Side-chain recognition between an antibody Fv and a lipocalin-like protein

A surface that mixes carboxylates with hydrophobic side chains poses a chemical problem: a binder must cover the oily groups while compensating any charge it takes out of water. The strands and loops of this site, on a lipocalin-like protein from Flavobacterium, form such a surface. Nothing here is measured in a laboratory; every structure and outcome is a computed prediction.

The target: MNLTGNWQGFYEYGSGYDLPYFGQRVNIKASITDTNGSFTGEIEEDDSVFSTKLNATIKGFVEDGFISFIKQYQKYPIISDDYSSIITYEDKTLEIEYEGILDENNNSIYGNWYIMTENNDEIASQGIWLLTKI

The starting antibody Fv: VH: QVQLVQSGAEVKKPGASVKVSCKASGYTFIDYFIHWVRQAPGQGLEWMGYIDILDGKAKYHQNFKDRVTMTRDTSISTAYMELSRLRSDDTAVYYCARAAQGFTPTGFFKYWGQGTTVTVSS VL: DIVMSQSPSSLSASVGDRVTITCKSSQSLFNSNLNLNLLAWYQQKPGKSPKLLIYWAIFLNSGVPDRFSGSGSGTDFTLTISSLQPEDFATYYCQQFRPPLTFGQGTKLEIK

This is the structural model for those sequences.
């Protein structure tokens, strides 16, 4: 399946997060351009309190039903100390690893996202994601 | 497993400086703020400030801003607090504590260092 | 700075007792973006670091026994221990986390 098109879904905070974040979803929309299993795209987030409120780019691949990509925010988001706003570091990026599977029967892709520990030997935090083709 | 391990006890004379280290492990060091909190003998807890590990910028409580410097070395996952021009009323246990959530300075704390006793006596 | 006032300053109780400790803030701790209050409770034993019990006024930290609970909103908050155990004799602190951070003066809970 070629992934080119528009997609909608969510990412969800999982282990490594405490309440109120644990179990919360941020709704997303994605625009993907797929060339022979190598793809790029953009993600927009909703404006909920758990959202970074930033757009992101994606770059990755799909092979044999396996999907892997990096989501990159072009600014580094910090939640303000009273949770009223997002403060950004304009000269820093943030990258999140995404992996999962293609479910052609449901026009969907889904899996886990994660941040590794500094030694890259354990998952520090993770969550789930789902995108369905519009 | 998250751990914060602090340097050992210090005995100082008035007017000197002390630098306490806090070595972090078990998480992505640059994604979390480190706060410093002290406790004088028989007293409650007093917040001193925090450092954003990502960019090294700190925010200090007004009571300390002229004498405290918070720094970090990301290559060894270590935060530092230096307090200068020590007085006898700076005698306390000094704690580092990690912000509970990443990407925010929001200051409630699941993970604390073991504390570093600093004694200032003439 | 937001002043946090705890009551009582000290308390004697027996194993099995229900204990309540109150904390009042000089300003509202309610966060309307989250509909939660910026308050935590800690337990501290002599020579040890504080241990988080309750965060956002009402959430029990992982590994904390369910005899501990938090309640309240705005300026008035309560920590409750429903059936006191021998290991619960300690000093308890509330803490507000709207910067600059401030702690209550502590409540020492002693065995009767």
């Amino acid at each position: 399946m070629n992934l080119t098109g528009n997609w909608q879904g969510f990412y969800e905070y999982g282990s490594g997060y405490d309440l109120p974040y644990f179990g919360q979803r941020v709704n997303i929309k994605a625009s993907i351009t797929d060339t022979n299993g190598s793809f790029t795209g953009e993600i927009e987030e909703d404006d909920s309190v758990f959202s970074t409120k930033l757009n992101a780019t994606i770059k990755g691949f799909v092979e044999d039903g396996f999907i892997s990509f990096i989501k990159q925010y072009q600014k580094y988001p910090i939640i303000s100390d009273d949770y009223s706003s997002i403060i950004t570091y304009e000269d820093k990026t943030l990258e999140i690893e995404y992996e999962g599977i293609l479910d052609e029967n449901n026009n969907s892709i889904y899996g886990n996202w994660y941040i590794m520990t500094e030694n890259n030997d354990e998952i520090a935090s993770q969550g789930i994601w789902l995108l369905t083709k519009i | 497993q998250v751990q914060l391990v602090q340097s050992g006890a210090e005995v100082k004379k008035p007017g000197a400086s002390v630098k306490v280290s806090c070595k972090a492990s078990g998480y992505t060091f640059i994604d979390y703020f480190i706060h410093w909190v002290r406790q004088a003998p028989g007293q409650g807890l007093e917040w001193m400030g925090y450092i954003d590990i990502l960019d090294g910028k700190a925010k200090y409580h007004q009571n300390f801003k002229d004498r405290v410097t918070m720094t970090r070395d990301t290559s060894i996952s270590t935060a530092y607090m230096e307090l200068s021009r020590l007085r006898s009323d700076d005698t306390a246990v000094y704690y580092c504590a990690r912000a509970a959530q990443g990407f925010t300075p929001t200051g409630f704390f699941k993970y604390w260092g073991q504390g570093t006793t600093v004694t200032v006596s003439s | 700075d937001i002043v946090m006032s705890q009551s009582p300053s000290s308390l004697s109780a027996s194993v099995g007792d229900r204990v309540t400790i109150t904390c009042k803030s000089s300003q509202s701790l309610f966060n309307s973006n989250l509909n939660l209050n910026l308050l935590a409770w800690y337990q501290q034993k002599p020579g040890k670091s504080p241990k988080l019990l309750i965060y956002w006024a009402i959430f029990l930290n992982s590994g904390v026994p369910d005899r501990f609970s938090g309640s309240g909103s705005g300026t008035d908050f309560t920590l409750t221990i429903s059936s006191l155990q021998p290991e619960d004799f300690a000093t308890y602190y509330c803490q507000q986390f709207r910067p600059p951070l401030t702690f209550g003066q502590g409540t020492k809970l002693e065995i009767k």

Binder residues carry H: for the heavy chain or L: for the light, and target residues have no prefix. Numbering is sequential along each chain. Each trial alters the running best, initially the starting design, and is compared with it.

The first trial, H:L54I, brings essentially no predicted change from the running best. Leucine at this CDR-H2 position lies against Y76, Y89 and K92, and isoleucine meets the same residues, so the patch seems indifferent to where the side chain branches. Leucine stays.

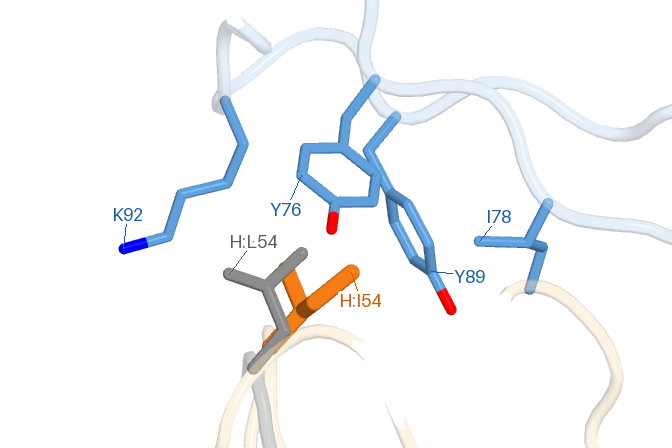
H:L54I beside Y76, I78, Y89 and K92, with the old side chain gray, the new one orange and target residues blue. Each close-up shows one of several predicted models, with close polar atoms joined by dashes; the discussion ignores those that don't recur across predictions.

In the model, H:Y50D appears to leave the Fv worse at binding the target. The CDR-H2 tyrosine only grazes D81, and the variant cannot be placed reliably. Repulsion between carboxylates is a plausible cause, as is the loss of a ring that may support neighbouring loops. Tyrosine is retained.

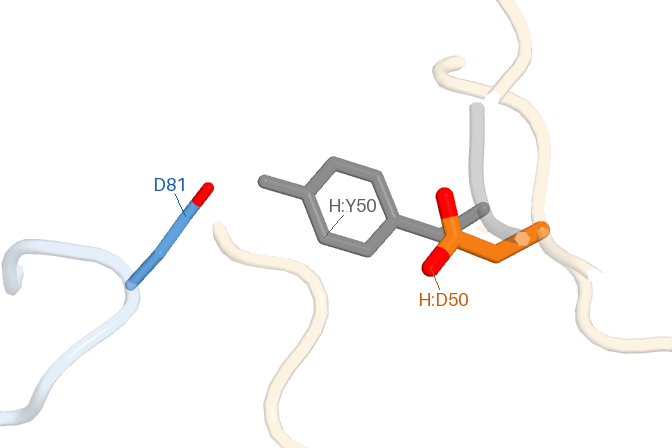
H:Y50D shown with the target's D81.

Once H:L54D/H:T106W/L:F59V is introduced, the Fv is predicted to become a far weaker binder. Its pose is uncertain, so only the old contacts offer guidance. Aspartate would bring charge to the Y76 and Y89 rings, tryptophan would add bulk where CDR-H3 skims D81 and Y83, and valine would shorten CDR-L2's reach toward L19. The blame cannot be apportioned, and none is kept.

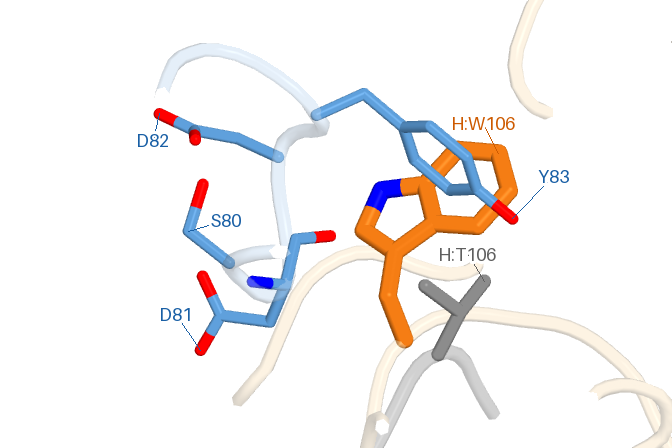
H:T106W overlaid on the earlier design's pose, with S80, D81, D82 and Y83.

In predicted binding, the H:T28N/H:Q101L/H:T106K variant is severely impaired. Beforehand, H:T28 in CDR-H1 hydrogen-bonds to the backbone of M116, and H:Q101 in CDR-H3 to that of D18. A leucine side chain cannot make such a bond, asparagine has a different geometry from threonine, and lysine needs more room near D81 and Y83. With no dependable structure, any of these could be responsible. The set is dropped.

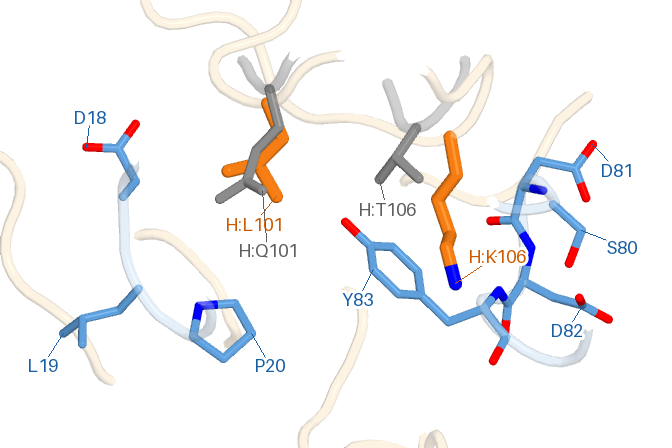
H:T106K and H:Q101L overlaid on the earlier design's pose, with D18 to P20 and S80 to Y83.

In the H:K110Y variant, the binder's modelled hold on the target is weaker. The CDR-H3 lysine forms a salt bridge with D18, which neutral tyrosine cannot reproduce. The new contacts are unresolved, but the result suggests that the charge pair matters, and lysine remains.

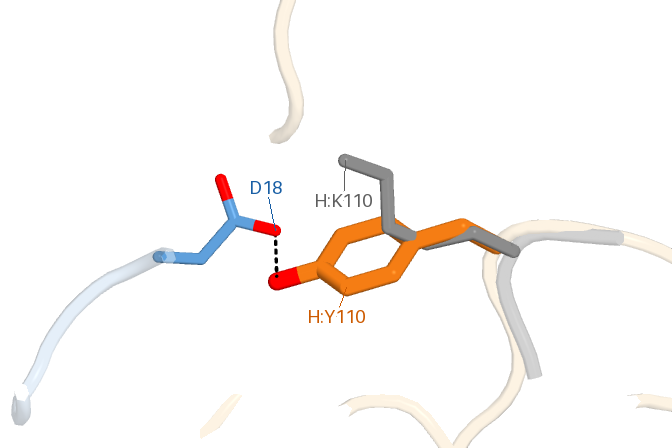
H:K110Y shown with the target's D18.

The next trial, H:D31M/H:T106L/H:K110N, is a large predicted regression from the running best. Asparagine gives up the charge that pairs with D18, leucine enlarges the side chain beside D81 and Y83, and methionine replaces a CDR-H1 aspartate that brushes Y76 and I115. No trustworthy pose emerges, and the result says little about any one substitution. All are discarded.

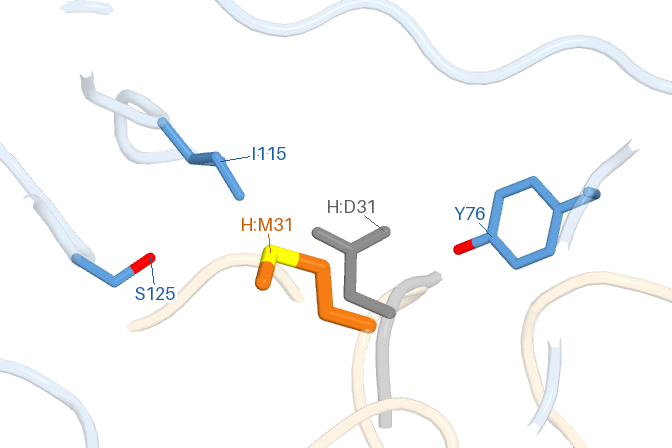
H:D31M overlaid on the earlier design's pose, with Y76, I115 and S125.

As modelled, H:P105E appears to make the Fv worse at binding. This CDR-H3 proline rests against D81. Glutamate's placement is uncertain, but it would probably bring like charges together, and it frees a backbone that proline restrains. Either effect could be costly, and proline stays.

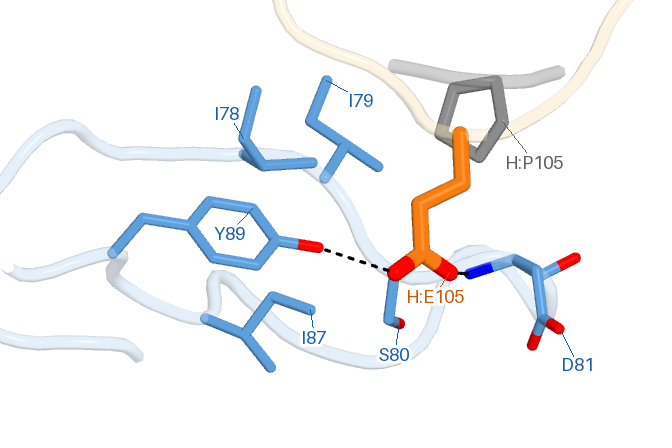
H:P105E with I78 to D81, I87 and Y89.

With H:A100R/H:K110N/L:L34I introduced, the Fv is expected to be a weaker binder. H:A100 in CDR-H3 sits at the edge of D18, so arginine there might in principle replace the lysine's lost charge. Meanwhile, isoleucine reshapes a CDR-L1 side chain nestled among P20, V49, F50 and Y83. The prediction is too unsettled to show whether either fits, and the running best stands.

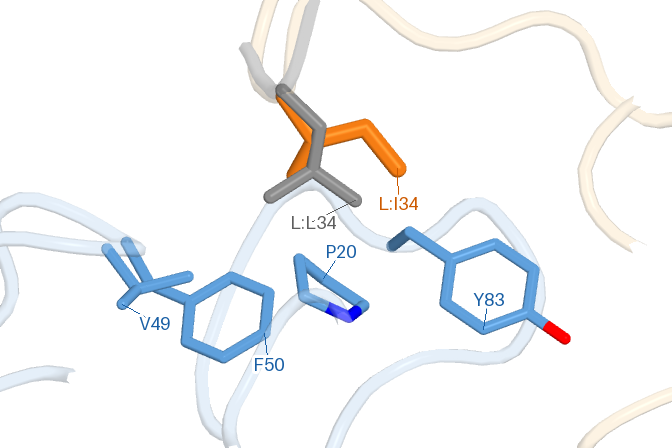
L:L34I with P20, V49, F50 and Y83.

Binding-wise, the L:L34R variant is predicted to be greatly impaired. Here the leucine is changed alone. Its partners P20, V49, F50 and Y83 form a largely nonpolar cluster with no carboxylate to balance arginine. The variant has no reliable pose, but lost hydrophobic packing and the cost of burying a charge are likely explanations. Leucine is kept.

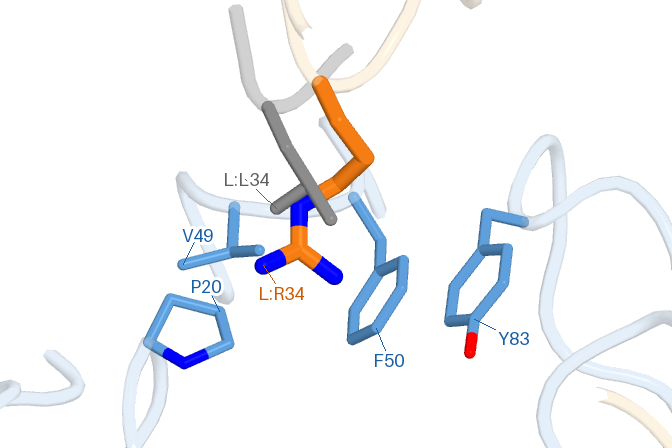
L:L34R with P20, V49, F50 and Y83.

In the H:T106R variant, the computed hold on the target is weaker. Threonine makes only glancing contact with D81 and Y83, and arginine's contacts cannot be assigned. Nearby acids might seem to invite a cation, yet every variant that enlarges this residue fares worse. Limited room would explain that, although only arginine is tested alone. Threonine remains.

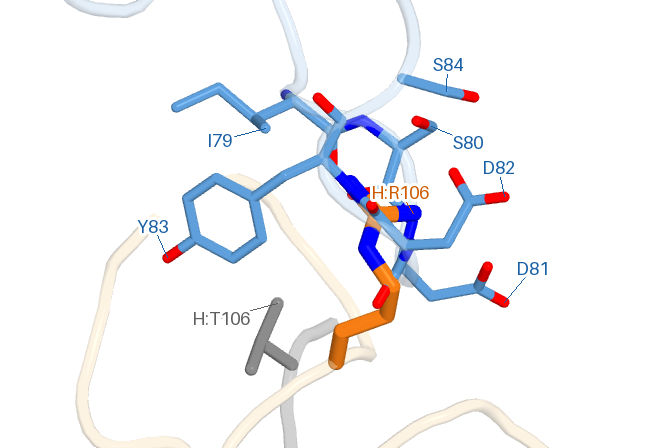
H:T106R overlaid on the earlier design's pose, with I79 to S84.

The H:F29Y trial is a predicted improvement on the running best. Phenylalanine in CDR-H1 only brushes E118, and tyrosine touches K92 and T93 just as lightly, so its own contacts explain little. Around it, H:Y27 gains a backbone-to-backbone hydrogen bond with E118, H:T28 meets I115 and H:I30 meets Y76. In exchange, H:F33 leaves I78 and H:Q101 loses its bond to the D18 backbone. The benefit may come from the loop resettling. This variant becomes the running best.

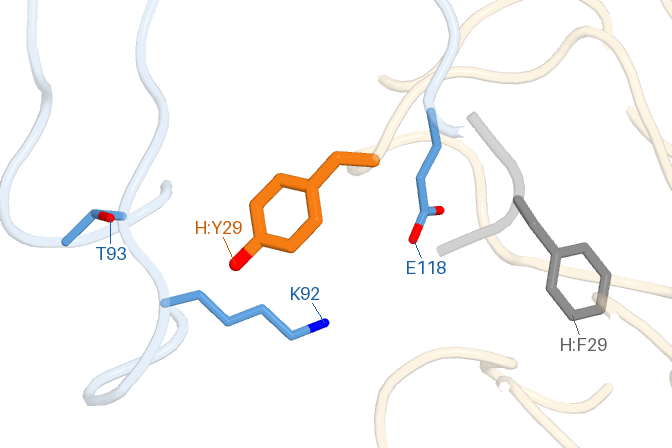
H:F29Y with K92, T93 and E118, the old binder overlaid on the new pose.

In the model, L:F97Y appears to leave the Fv neither better nor worse at binding. The CDR-L3 phenylalanine lies against Y83, whereas tyrosine merely grazes D81. The contacts do not explain why that exchange costs so little. Phenylalanine is retained.

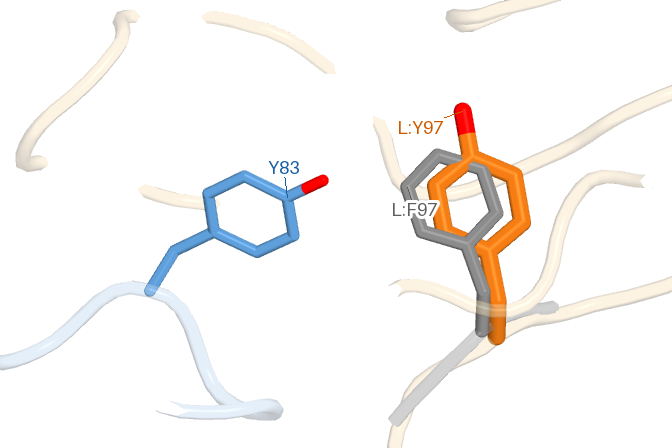
L:F97Y shown with the target's Y83.

Once H:D31H is introduced, the Fv becomes a much tighter binder in the prediction. In the running best, this aspartate has no lasting contact with the target, whereas histidine settles against Y76, L94 and I115. A flat, mostly neutral ring plausibly suits that hydrophobic patch better than a carboxylate does. The earlier methionine came with other substitutions, so it cannot show whether a ring is essential.

Elsewhere, H:T28 bonds to the M116 backbone and H:L54 meets Y76, both as in the starting design, and H:Q101 reaches Y21. Lost are the contacts of H:I30 with Y76 and H:F103 with Y13, along with a hydrogen bond from H:Y50 to D81. Histidine is carried forward.

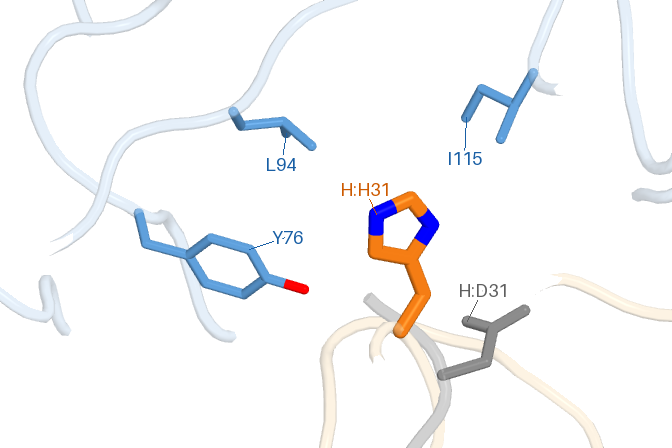
H:D31H with Y76, L94 and I115.

In computed binding, the H:Y29F/H:A100G/H:F108Y variant is improved. In CDR-H3, H:F108 has no stable target partner, but tyrosine adds a hydroxyl and hydrogen-bonds to D18. Glycine, like the alanine it replaces, scarcely reaches D18. The restored H:F29 lies against E118, as the tyrosine does by this stage, and adds a backbone hydrogen bond to it. The salt bridge from H:K59 to D81 disappears, as does the packing of L:N33 against S84. The new bond to D18 is an attractive explanation, but no substitution is isolated. All three are kept, so tyrosine at H:29 is dispensable in this setting.

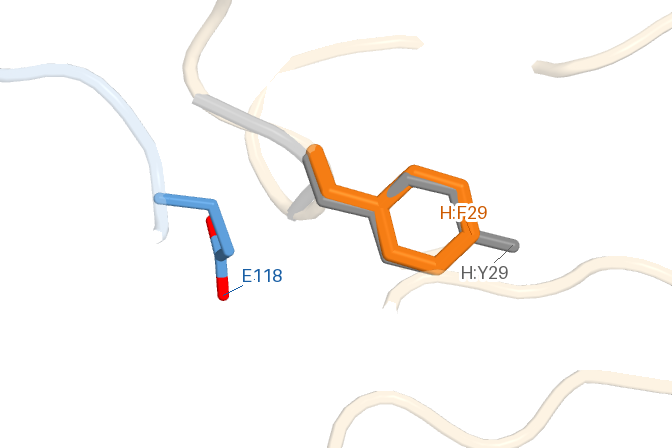
H:Y29F shown with the target's E118.

The best design overall is this last variant, which differs from the start by H:D31H/H:A100G/H:F108Y and is predicted to bind far better, with a confidently modelled interface.

Its sequence: VH: QVQLVQSGAEVKKPGASVKVSCKASGYTFIHYFIHWVRQAPGQGLEWMGYIDILDGKAKYHQNFKDRVTMTRDTSISTAYMELSRLRSDDTAVYYCARAGQGFTPTGYFKYWGQGTTVTVSS VL: DIVMSQSPSSLSASVGDRVTITCKSSQSLFNSNLNLNLLAWYQQKPGKSPKLLIYWAIFLNSGVPDRFSGSGSGTDFTLTISSLQPEDFATYYCQQFRPPLTFGQGTKLEIK

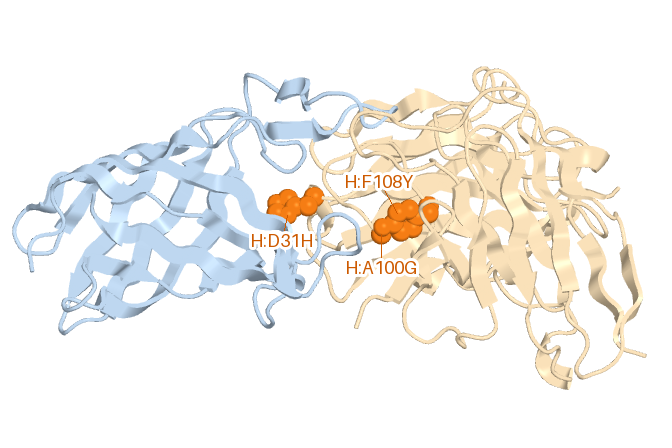
The whole final complex, with the target pale blue, the binder pale orange and the side chains that differ from the start as orange spheres.

Against this target, the predictions favor uncharged side chains on the hydrophobic patches: histidine at H:31 against Y76, L94 and I115; leucine at L:34 among P20, V49, F50 and Y83; and leucine or isoleucine at H:54. Around D18 they favor lysine at H:110 for the salt bridge, together with tyrosine at H:108 and glycine at H:100, a pair supported only in combination. The modelled interface also rests on hydrogen bonds to the target's backbone from CDR-H1, CDR-H3 and CDR-L1, and on the rings of L:Y55, L:W56 and L:F59 around L19 and P20, though these are not tested separately.

The predictions disfavor arginine at L:34, loss of the charge at H:110, and acids at H:50 or H:105 near D81. Beside that acidic loop they favor compact residues, proline at H:105 and threonine at H:106, with threonine preferred even to an arginine of complementary charge.